# Designing a minibinder for a TOD1/MUCI70 glycosyltransferase-like protein

The target is a TOD1/MUCI70 glycosyltransferase-like domain-containing protein from Mesangiospermae.

Target sequence, possibly a single domain of the protein: MTCILFFTYKCVLRYSIWLDSKLSLQIDPLLVLEYFLWRKGYGYAISNHYDRHCVWEEVAQNKRLNKYNHTIIDQQFTFYQADGLKKFNASDPNKLLPSNVPEGSLIVRAHTPMSNLFSCLWFNEVEHFTPRDQLSFAYTYQKLRRMNPDKPFRLHMFKDCERRAVAKLFQHRSEEKRNSLRQQAAE

Starting binder sequence: MKKEKYEGELKRNGKKLPIDIEVEPVDDLGNNVIVYVKGKKWLEIFLPDKEQIQLLFNYLSKPIKKKN

Folding the sequences together gives this model.
């Protein structure tokens, strides 16, 4: 697990970039902050799942693969529905998220009070239910926004292809070096 | 600065569970906030001021009242 931390003069943690251990940044971390957070005023950025975007699909998948306790999944899912979770509708002009299912291999965030609160509440759901964080993400974010409508907390869900561009840049650099060496050998 | 105590409810699995909340100032840095459900620590978080604590209280679906 790789984490890049940014601090102020008073040693206050300001930003973090969290990476899955299989990934390596190939661009300046400041450009990551600019693109995923600063450019459009986001405080938190996470990738969406490449395939599934609805919690109903994620529940079905976890049950089909028999990875977690189905009774706990059902309790969690029933509670979320009773407390406002709805099926994902990509065409809803008022949707708060472009996807309800994250893929957390790259997380970029400002350590603002809302970002910290959301992170804590989200993982608290994981501790009290299934260790599948994808089931609790959209519920936690949407409830936090609904219960605090006057406090902005814009969350950037970027596409999986944008995440792969960061990883592809690392692979691309290795391929460029290898291709350059092959070119030199042919000449 | 004094530890403050609050009470409220947490709605889980169709049940209304009473909660107790302790807010303890940590010097001038902020507050350690602990939410207990049936005497068991349910959430512990550091929040810099009362405005941010109110964001958490709003999330905990019932009015939170200070204990005397």
């Amino acid at each position: 697990m790789t984490c890049i931390l940014f601090f102020t003069y008073k040693c206050v943690l300001r930003y973090s970039i969290w990476l899955d251990s299989k990934l390596s940044l190939q661009i300046d971390p400041l450009l990551v902050l600019e693109y995923f957070l600063w450019r459009k005023g986001y405080g938190y950025a996470i990738s969406n799942h490449y395939d599934r975007h609805c919690v109903w699909e994620e529940v079905a998948q976890n049950k089909r693969l028999n990875k977690y306790n189905h009774t706990i999944i059902d309790q969690q899912f029933t509670f979320y529905q009773a407390d406002g979770l709805k099926k994902f509708n990509a065409s809803d002009p008022n949707k708060l998220l472009p996807s309800n299912v994250p893929e957390g291999s790259l997380i970029v965030r400002a350590h603002t009070p809302m970002s910290n609160l959301f992170s804590c509440l989200w993982f608290n759901e994981v501790e009290h239910f299934t260790p599948r964080d994808q089931l609790s993400f959209a519920y936690t974010y949407q409830k936090l926004r609904r219960m605090n409508p006057d406090k902005p907390f814009r969350l950037h869900m970027f596409k999986d292809c944008e995440r792969r561009a960061v990883a592809k840049l690392f692979q691309h650099r290795s391929e460029e070096k290898r291709n350059s060496l092959r070119q030199q050998a042919a000449e | 600065m004094k530890k403050e105590k609050y009470e409220g409810e947490l709605k889980r699995n169709g049940k209304k569970l009473p909660i107790d909340i302790e807010v303890e100032p940590v010097d001038d840095l902020g507050n350690n906030v602990i939410v207990y459900v049936k005497g068991k620590k349910w959430l512990e978080i550091f929040l810099p001021d009362k405005e941010q604590i109110q964001l958490l209280f709003n999330y905990l679906s019932k009015p939170i009242k200070k204990k005397n």

All structures and outcomes here are computed predictions, judged at the binding interface, and none is a measurement.

## Around target F79, P113 and N124

Design 1 makes three replacements in the binder, K11→I, L43→S and Q52→E, and predicted binding is essentially unaffected. Position 11, on strand 1, only grazes target F79 as either residue. On strand 4, serine exchanges the leucine's packing against target N124 for a hydrogen bond to it. On helix 1, glutamate rests on target P113 as glutamine does. The starting binder remains the parent sequence.

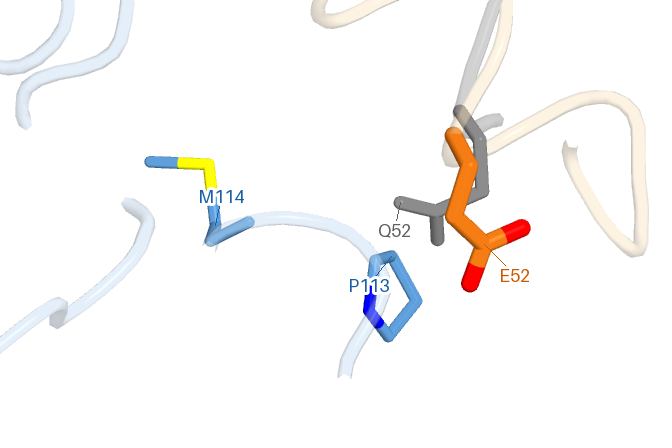
Q52→E near target P113 and M114, with the old side chain in gray, the new one in orange and target residues in blue. Throughout, dashed lines are the polar contacts of just the one model drawn; the text follows the consensus of the predictions, so the two can differ.

Following Q52→E alone, in design 2, the complex shows about the same predicted binding. Glutamine and glutamate are nearly identical in shape, and both pack against target P113, so the added charge seems to matter little here. The replacement is not kept.

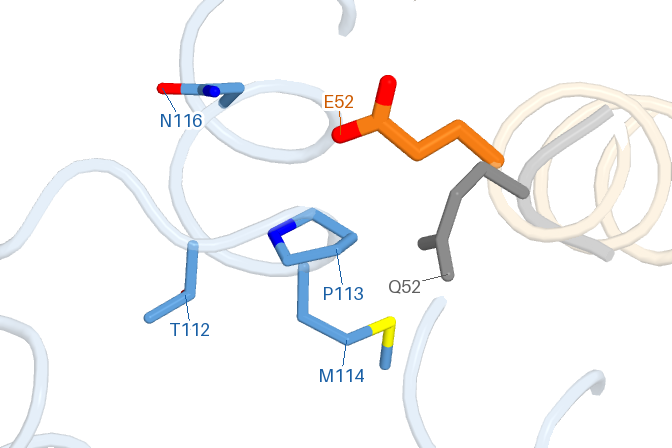
Q52→E with target T112, P113, M114 and N116.

In design 3, the prediction is that R12→N boosts binding. The arginine, on binder strand 1, lies against target F79 and F129 and forms a salt bridge with target E125. The shorter, neutral asparagine keeps only the F79 contact, so the contacts do not explain the gain. One possibility is that a long, flexible, charged side chain costs more to immobilize and strip of water than its salt bridge repays. The parent sequence now carries N12.

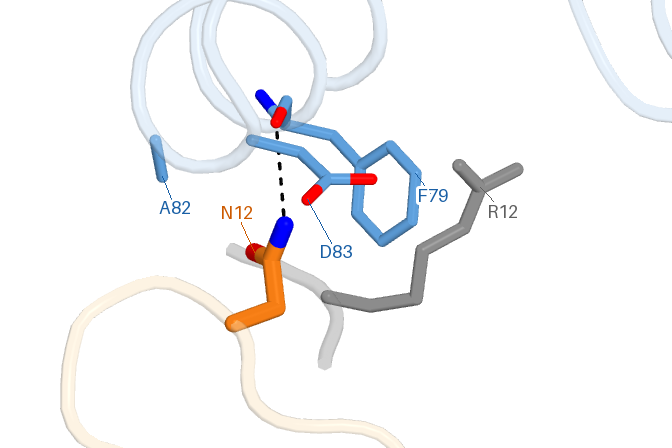
R12→N with target F79, A82 and D83, the old binder laid onto the new pose.

## The leucines of binder helix 1 and strand 4

If you make L55→M, as design 4 does, predicted binding goes down. The leucine on helix 1 packs against target M114 and N148. Methionine keeps both, reaches target K151 and adds a backbone hydrogen bond to N148, while binder E51 also settles against K151. These extra contacts do not account for the loss, though branched leucine may fit the site better than flexible methionine. L55 stays.

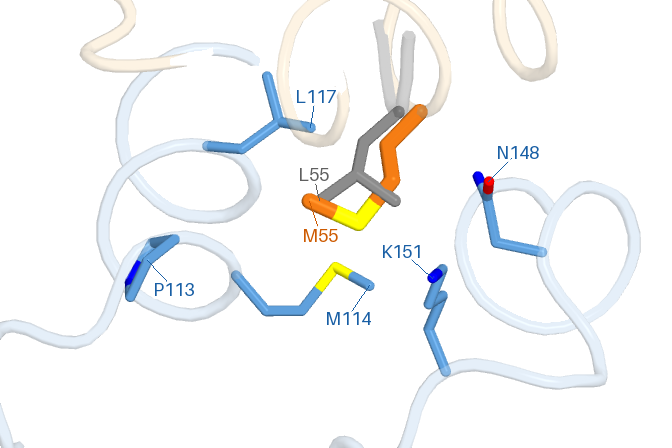
L55→M with target P113, M114, L117, N148 and K151.

Design 5 carries L56→S and is predicted to bind far more loosely than the parent sequence. The leucine, also on helix 1, only brushes target L117 and L121. With serine, the complex cannot be modeled with confidence, so there are no new contacts to interpret. A small polar residue plausibly suits this hydrophobic patch poorly, or the leucine may help hold the binder's own helix in place. L56 is retained.

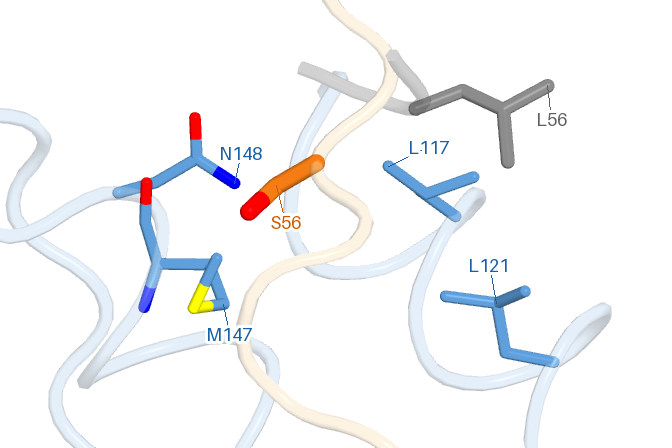
L56→S with target L117, L121, M147 and N148, the variant laid onto the earlier design's pose.

Design 6 models L43→R, which appears to impair binding. The leucine on strand 4 lightly touches target L121 and N124. Arginine packs against target N124 and H128, hydrogen bonds to H128 and forms a salt bridge with E125. However, the binder shifts: its E51 and L55 move onto target P113, and its W42 loses a backbone hydrogen bond to target N124. The new polar contacts may not make up for that rearrangement, and the parent sequence stands.

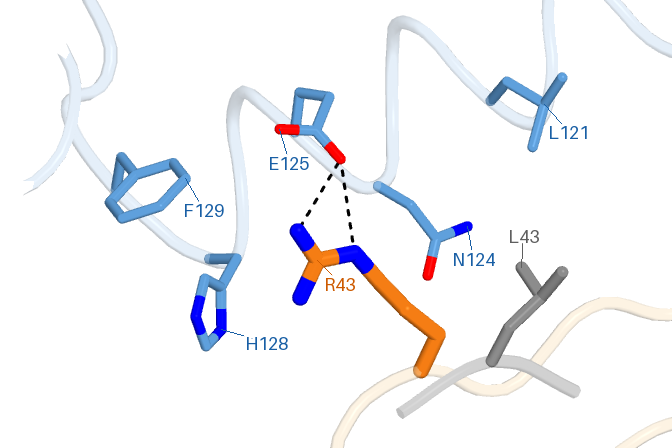
L43→R with target L121, N124, E125, H128 and F129.

## Binder strand 1, the adjoining loop and helix 1

With N12→H, N13→M and K62→F together in design 7, predicted binding suffers. Histidine at 12 lies against target F129, where asparagine lies against F79. Loop position 13, without a steady contact as asparagine, reaches target Q75 and F129 as methionine. Loop position 62 has no stable partner either way. The pose moves, and the loss cannot be assigned to any one replacement. None is kept.

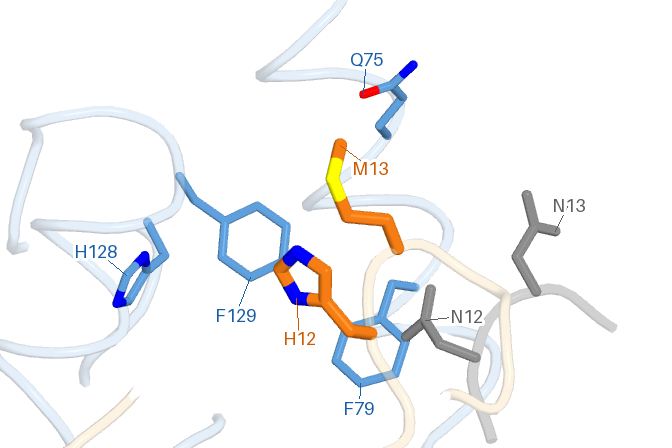
N12→H and N13→M with target Q75, F79, H128 and F129, the old binder laid onto the new pose.

After E51→Q, in design 8, the modeled complex shows roughly unchanged binding. The glutamate on helix 1 has no steady target contact in the parent sequence, whereas glutamine hydrogen bonds to target K151. A bond to a flexible lysine must compete with water, which may be why it brings no clear benefit. E51 stays.

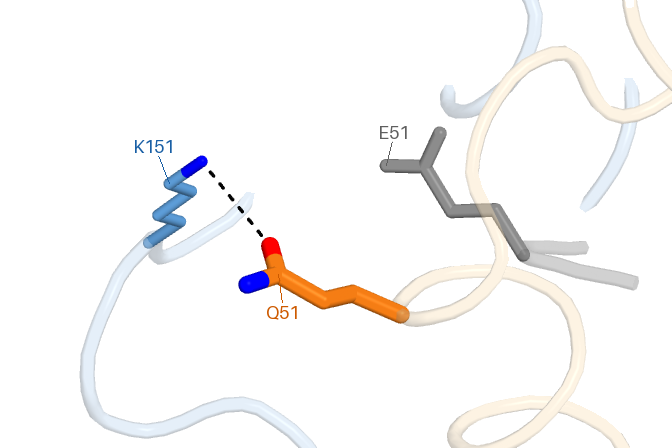
E51→Q with target K151.

Design 9 combines N12→L, N13→I and Y59→M, which by prediction compromise binding severely. Position 12 gives up target F79 and just grazes F129, while isoleucine at 13 packs against target Q75 and F129. On helix 1, the tyrosine at 59 sits against target L121, K143 and L144, and methionine keeps these and adds M147. Binder L55 gains target L117, but binder W42 loses its backbone bond to target N124. Losing the aromatic ring may contribute, although this design cannot isolate it. The parent sequence is unchanged.

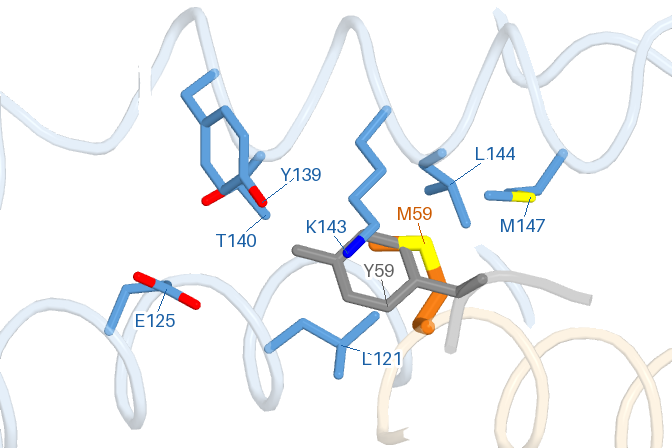
Y59→M with target L121, E125, Y139, T140, K143, L144 and M147.

Make L10→F, L43→R and Y59→T, as in design 10, and predicted binding falls steeply. Phenylalanine gives strand 1 position 10 new contacts with target F79 and D83, and arginine repeats its interactions from design 6. Threonine at 59 loses target L121, keeps K143 and L144, and adds M147 and a hydrogen bond to N148.

The binder also moves. Its N13 forms a backbone bond with target A82 and its E51 meets target P113, but its N12 leaves F79. Binder W42 turns to F79, losing target H128 and the bond to N124. L43→R is unfavorable alone, and the larger drop suggests that the other replacements add to the cost. All are discarded.

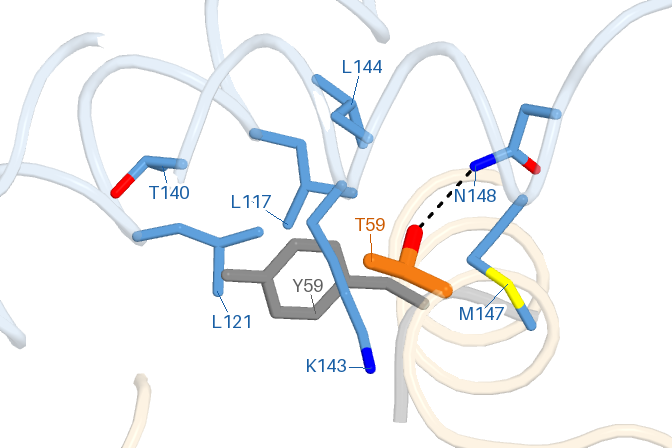
Y59→T with target L117, L121, T140, K143, L144, M147 and N148.

## Along binder strand 4

Design 11, with K41→P, I45→V and K62→V, is probably a looser binder than the parent sequence, according to the prediction. Proline at 41 skims target H128, where lysine has no lasting contact. The smaller valine at 45 packs against target C120 in place of L117, and position 62 still has no partner. The pose shifts, bringing binder S61 against target M147. Proline lacks a backbone NH and often disturbs strands, but the lost L117 contact could also be responsible. Nothing is carried forward.

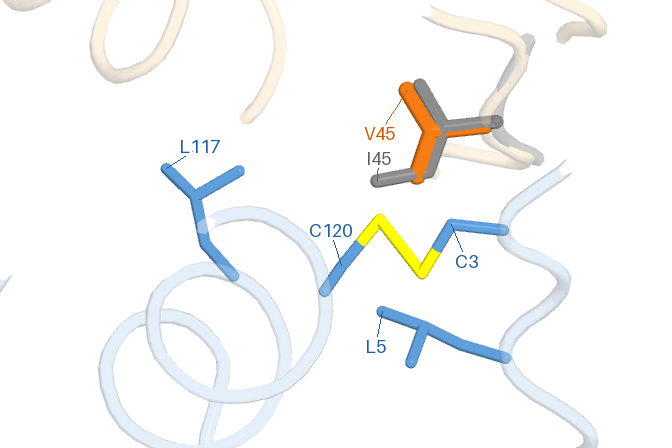
I45→V with target C3, L5, L117 and C120.

Modeled together in design 12, L10→M, L43→V and E51→K appear to weaken binding greatly. Methionine at 10 and lysine at 51 make only faint contacts, with target N124 and N148 respectively. Valine at 43 packs against target C120 instead of touching L121 and N124, and the binder is displaced. Reversing the charge at 51 may be unhelpful near target K151, but the effects cannot be separated. The parent sequence stands.

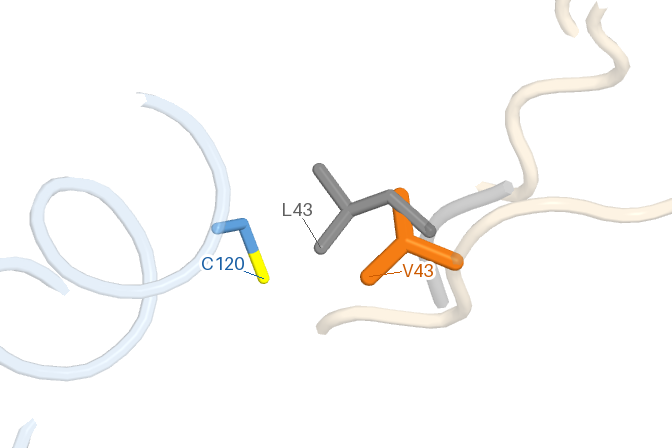
L43→V with target C120, the old binder laid onto the new pose.

As for K41→Q, in design 13, predicted binding suffers. Neither side chain holds a steady contact with the target, so the contacts offer no explanation. The lysine might act through its overall charge or through the binder's own structure. K41 is kept.

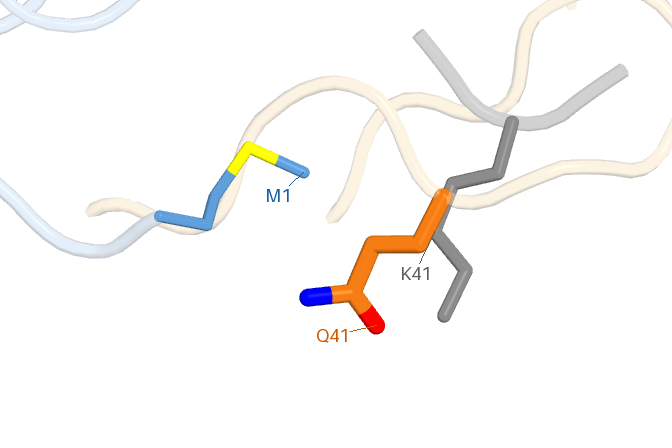
K41→Q with target M1.

## Binder helix 1 with the strands and loops

Following N58→Y, Y59→W and K62→L, in design 14, the complex shows greatly impaired predicted binding. Position 58, on helix 1, packs against target M147 before and after, and position 62 stays out of steady contact. Tryptophan keeps the partners of Y59, adds target Y139, T140 and M147, and makes a backbone hydrogen bond to K143. Yet the pose shifts: binder L55 gains target L117, while binder N12 loses F79 and binder W42 loses its bond to N124. The added bulk may push the binder out of register. These replacements are dropped.

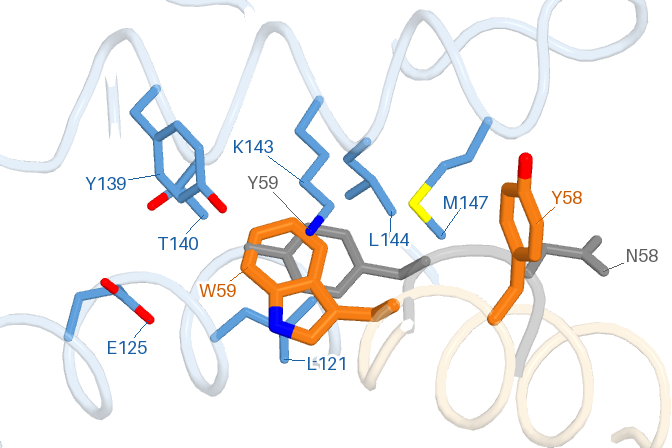
Y59→W and N58→Y with target L121, E125, Y139, T140, K143, L144 and M147.

Design 15 isolates L43→V, which is computed to compromise binding. Valine packs against target N124 but lacks the leucine's light touch on L121. The loss is smaller than in design 12, suggesting that the other replacements there also matter. Size alone is a poor explanation, since serine is tolerated in design 1, albeit with other changes and an earlier parent sequence. L43 stays.

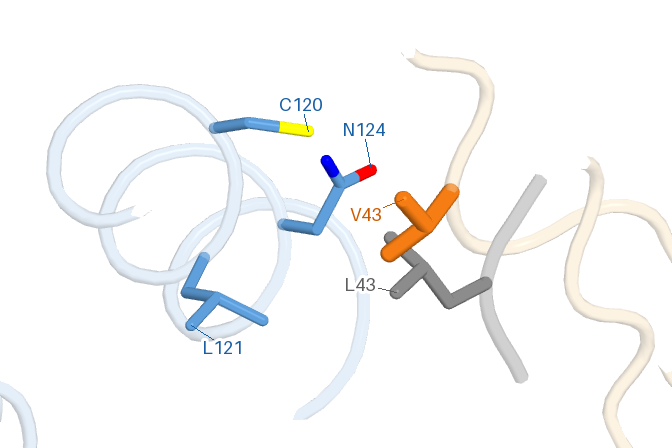
L43→V with target C120, L121 and N124.

If you make N13→Y, E51→R and L55→E, giving design 16, predicted binding goes down sharply. Tyrosine at 13 gains contacts with target H128 and F129. Arginine at 51 lies against target K151, bringing two positive charges together. Glutamate at 55 keeps target M114 and N148 and adds K151 and a backbone bond to N148, much as methionine does in design 4. Repulsion at 51 and a charge against hydrophobic M114 are both plausible costs. None of the three is kept.

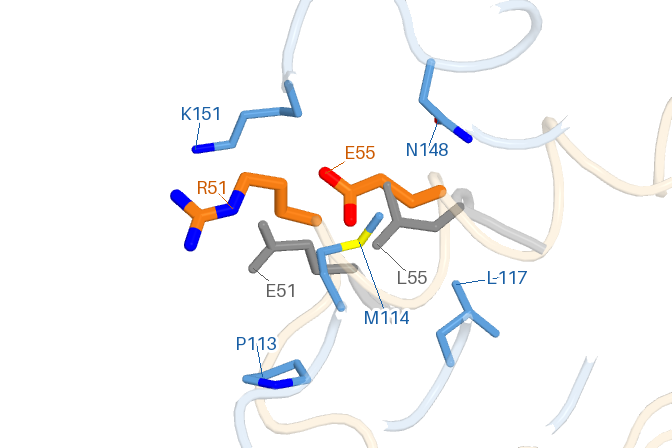
L55→E and E51→R with target P113, M114, L117, N148 and K151.

Design 17 carries N13→G, L47→F and Q52→S and is predicted to bind more tightly than the parent sequence. Glycine lets the loop brush target Q76 and F79. Phenylalanine at 47, on strand 4, lightly touches target P113, where leucine has no steady contact. Serine at 52 packs against P113, which the glutamine only grazes in this parent sequence, and binder L55 now joins it there. Smaller residues may allow a closer approach, but the credit belongs to the group. All three are carried forward.

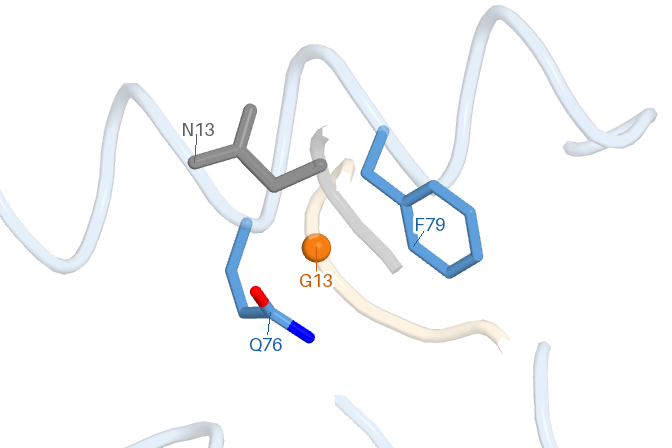
N13→G with target Q76 and F79, the old binder laid onto the new pose.

## What the target wants from a binder

Design 17 is the best overall, differing from the start by R12→N, N13→G, L47→F and Q52→S. It is predicted to bind better than the starting binder, and its interface is modeled with confidence.

Final binder sequence: MKKEKYEGELKNGGKKLPIDIEVEPVDDLGNNVIVYVKGKKWLEIFFPDKESIQLLFNYLSKPIKKKN

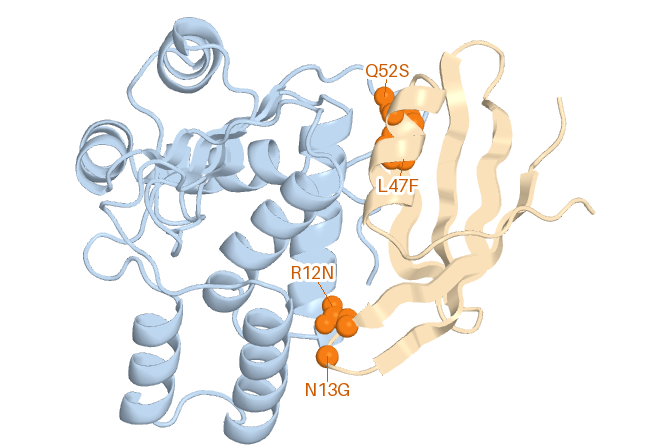
The whole final complex, with the target in pale blue, the binder in pale orange and side chains that differ from the start as orange spheres.

On binder helix 1, the predictions favor leucine at 55, against target P113, M114, N148 and K151, and leucine at 56, against target L117. Both positions suffer from the single replacements tried, 56 severely. Y59 covers target L121, K143 and L144, and every design replacing it fares much worse, though always with other changes. Binder N58 hydrogen bonds to target N148, and binder S52 and the loop residue P48 rest on target P113, with F47 favored as part of the same group as S52. Binder E51 forms a salt bridge with target K151 in the final model; glutamine also serves in the earlier parent sequence, while positive residues appear only in much weaker designs.

On strand 4, the predictions favor keeping K41 and the hydrophobic run of W42, L43 and I45, which lies along the target helix from N116 to H128. Several weaker designs lose the backbone hydrogen bond between binder W42 and target N124. At the end of strand 1, they favor a compact polar N12 followed by glycine. In the final model N12 hydrogen bonds to target Q76 and E125 and packs against F79 and F129, while binder L10 and L17 also meet F129.

The predictions argue against arginine at 12, glutamine at 41, arginine or valine at 43, methionine at 55 and serine at 56. More tentatively, they disfavor bulky residues at 13 and charge at 55. Extra contacts often accompany weaker predicted binding here, so the favored binder is one that keeps its hydrophobic side chains seated on the target's helices.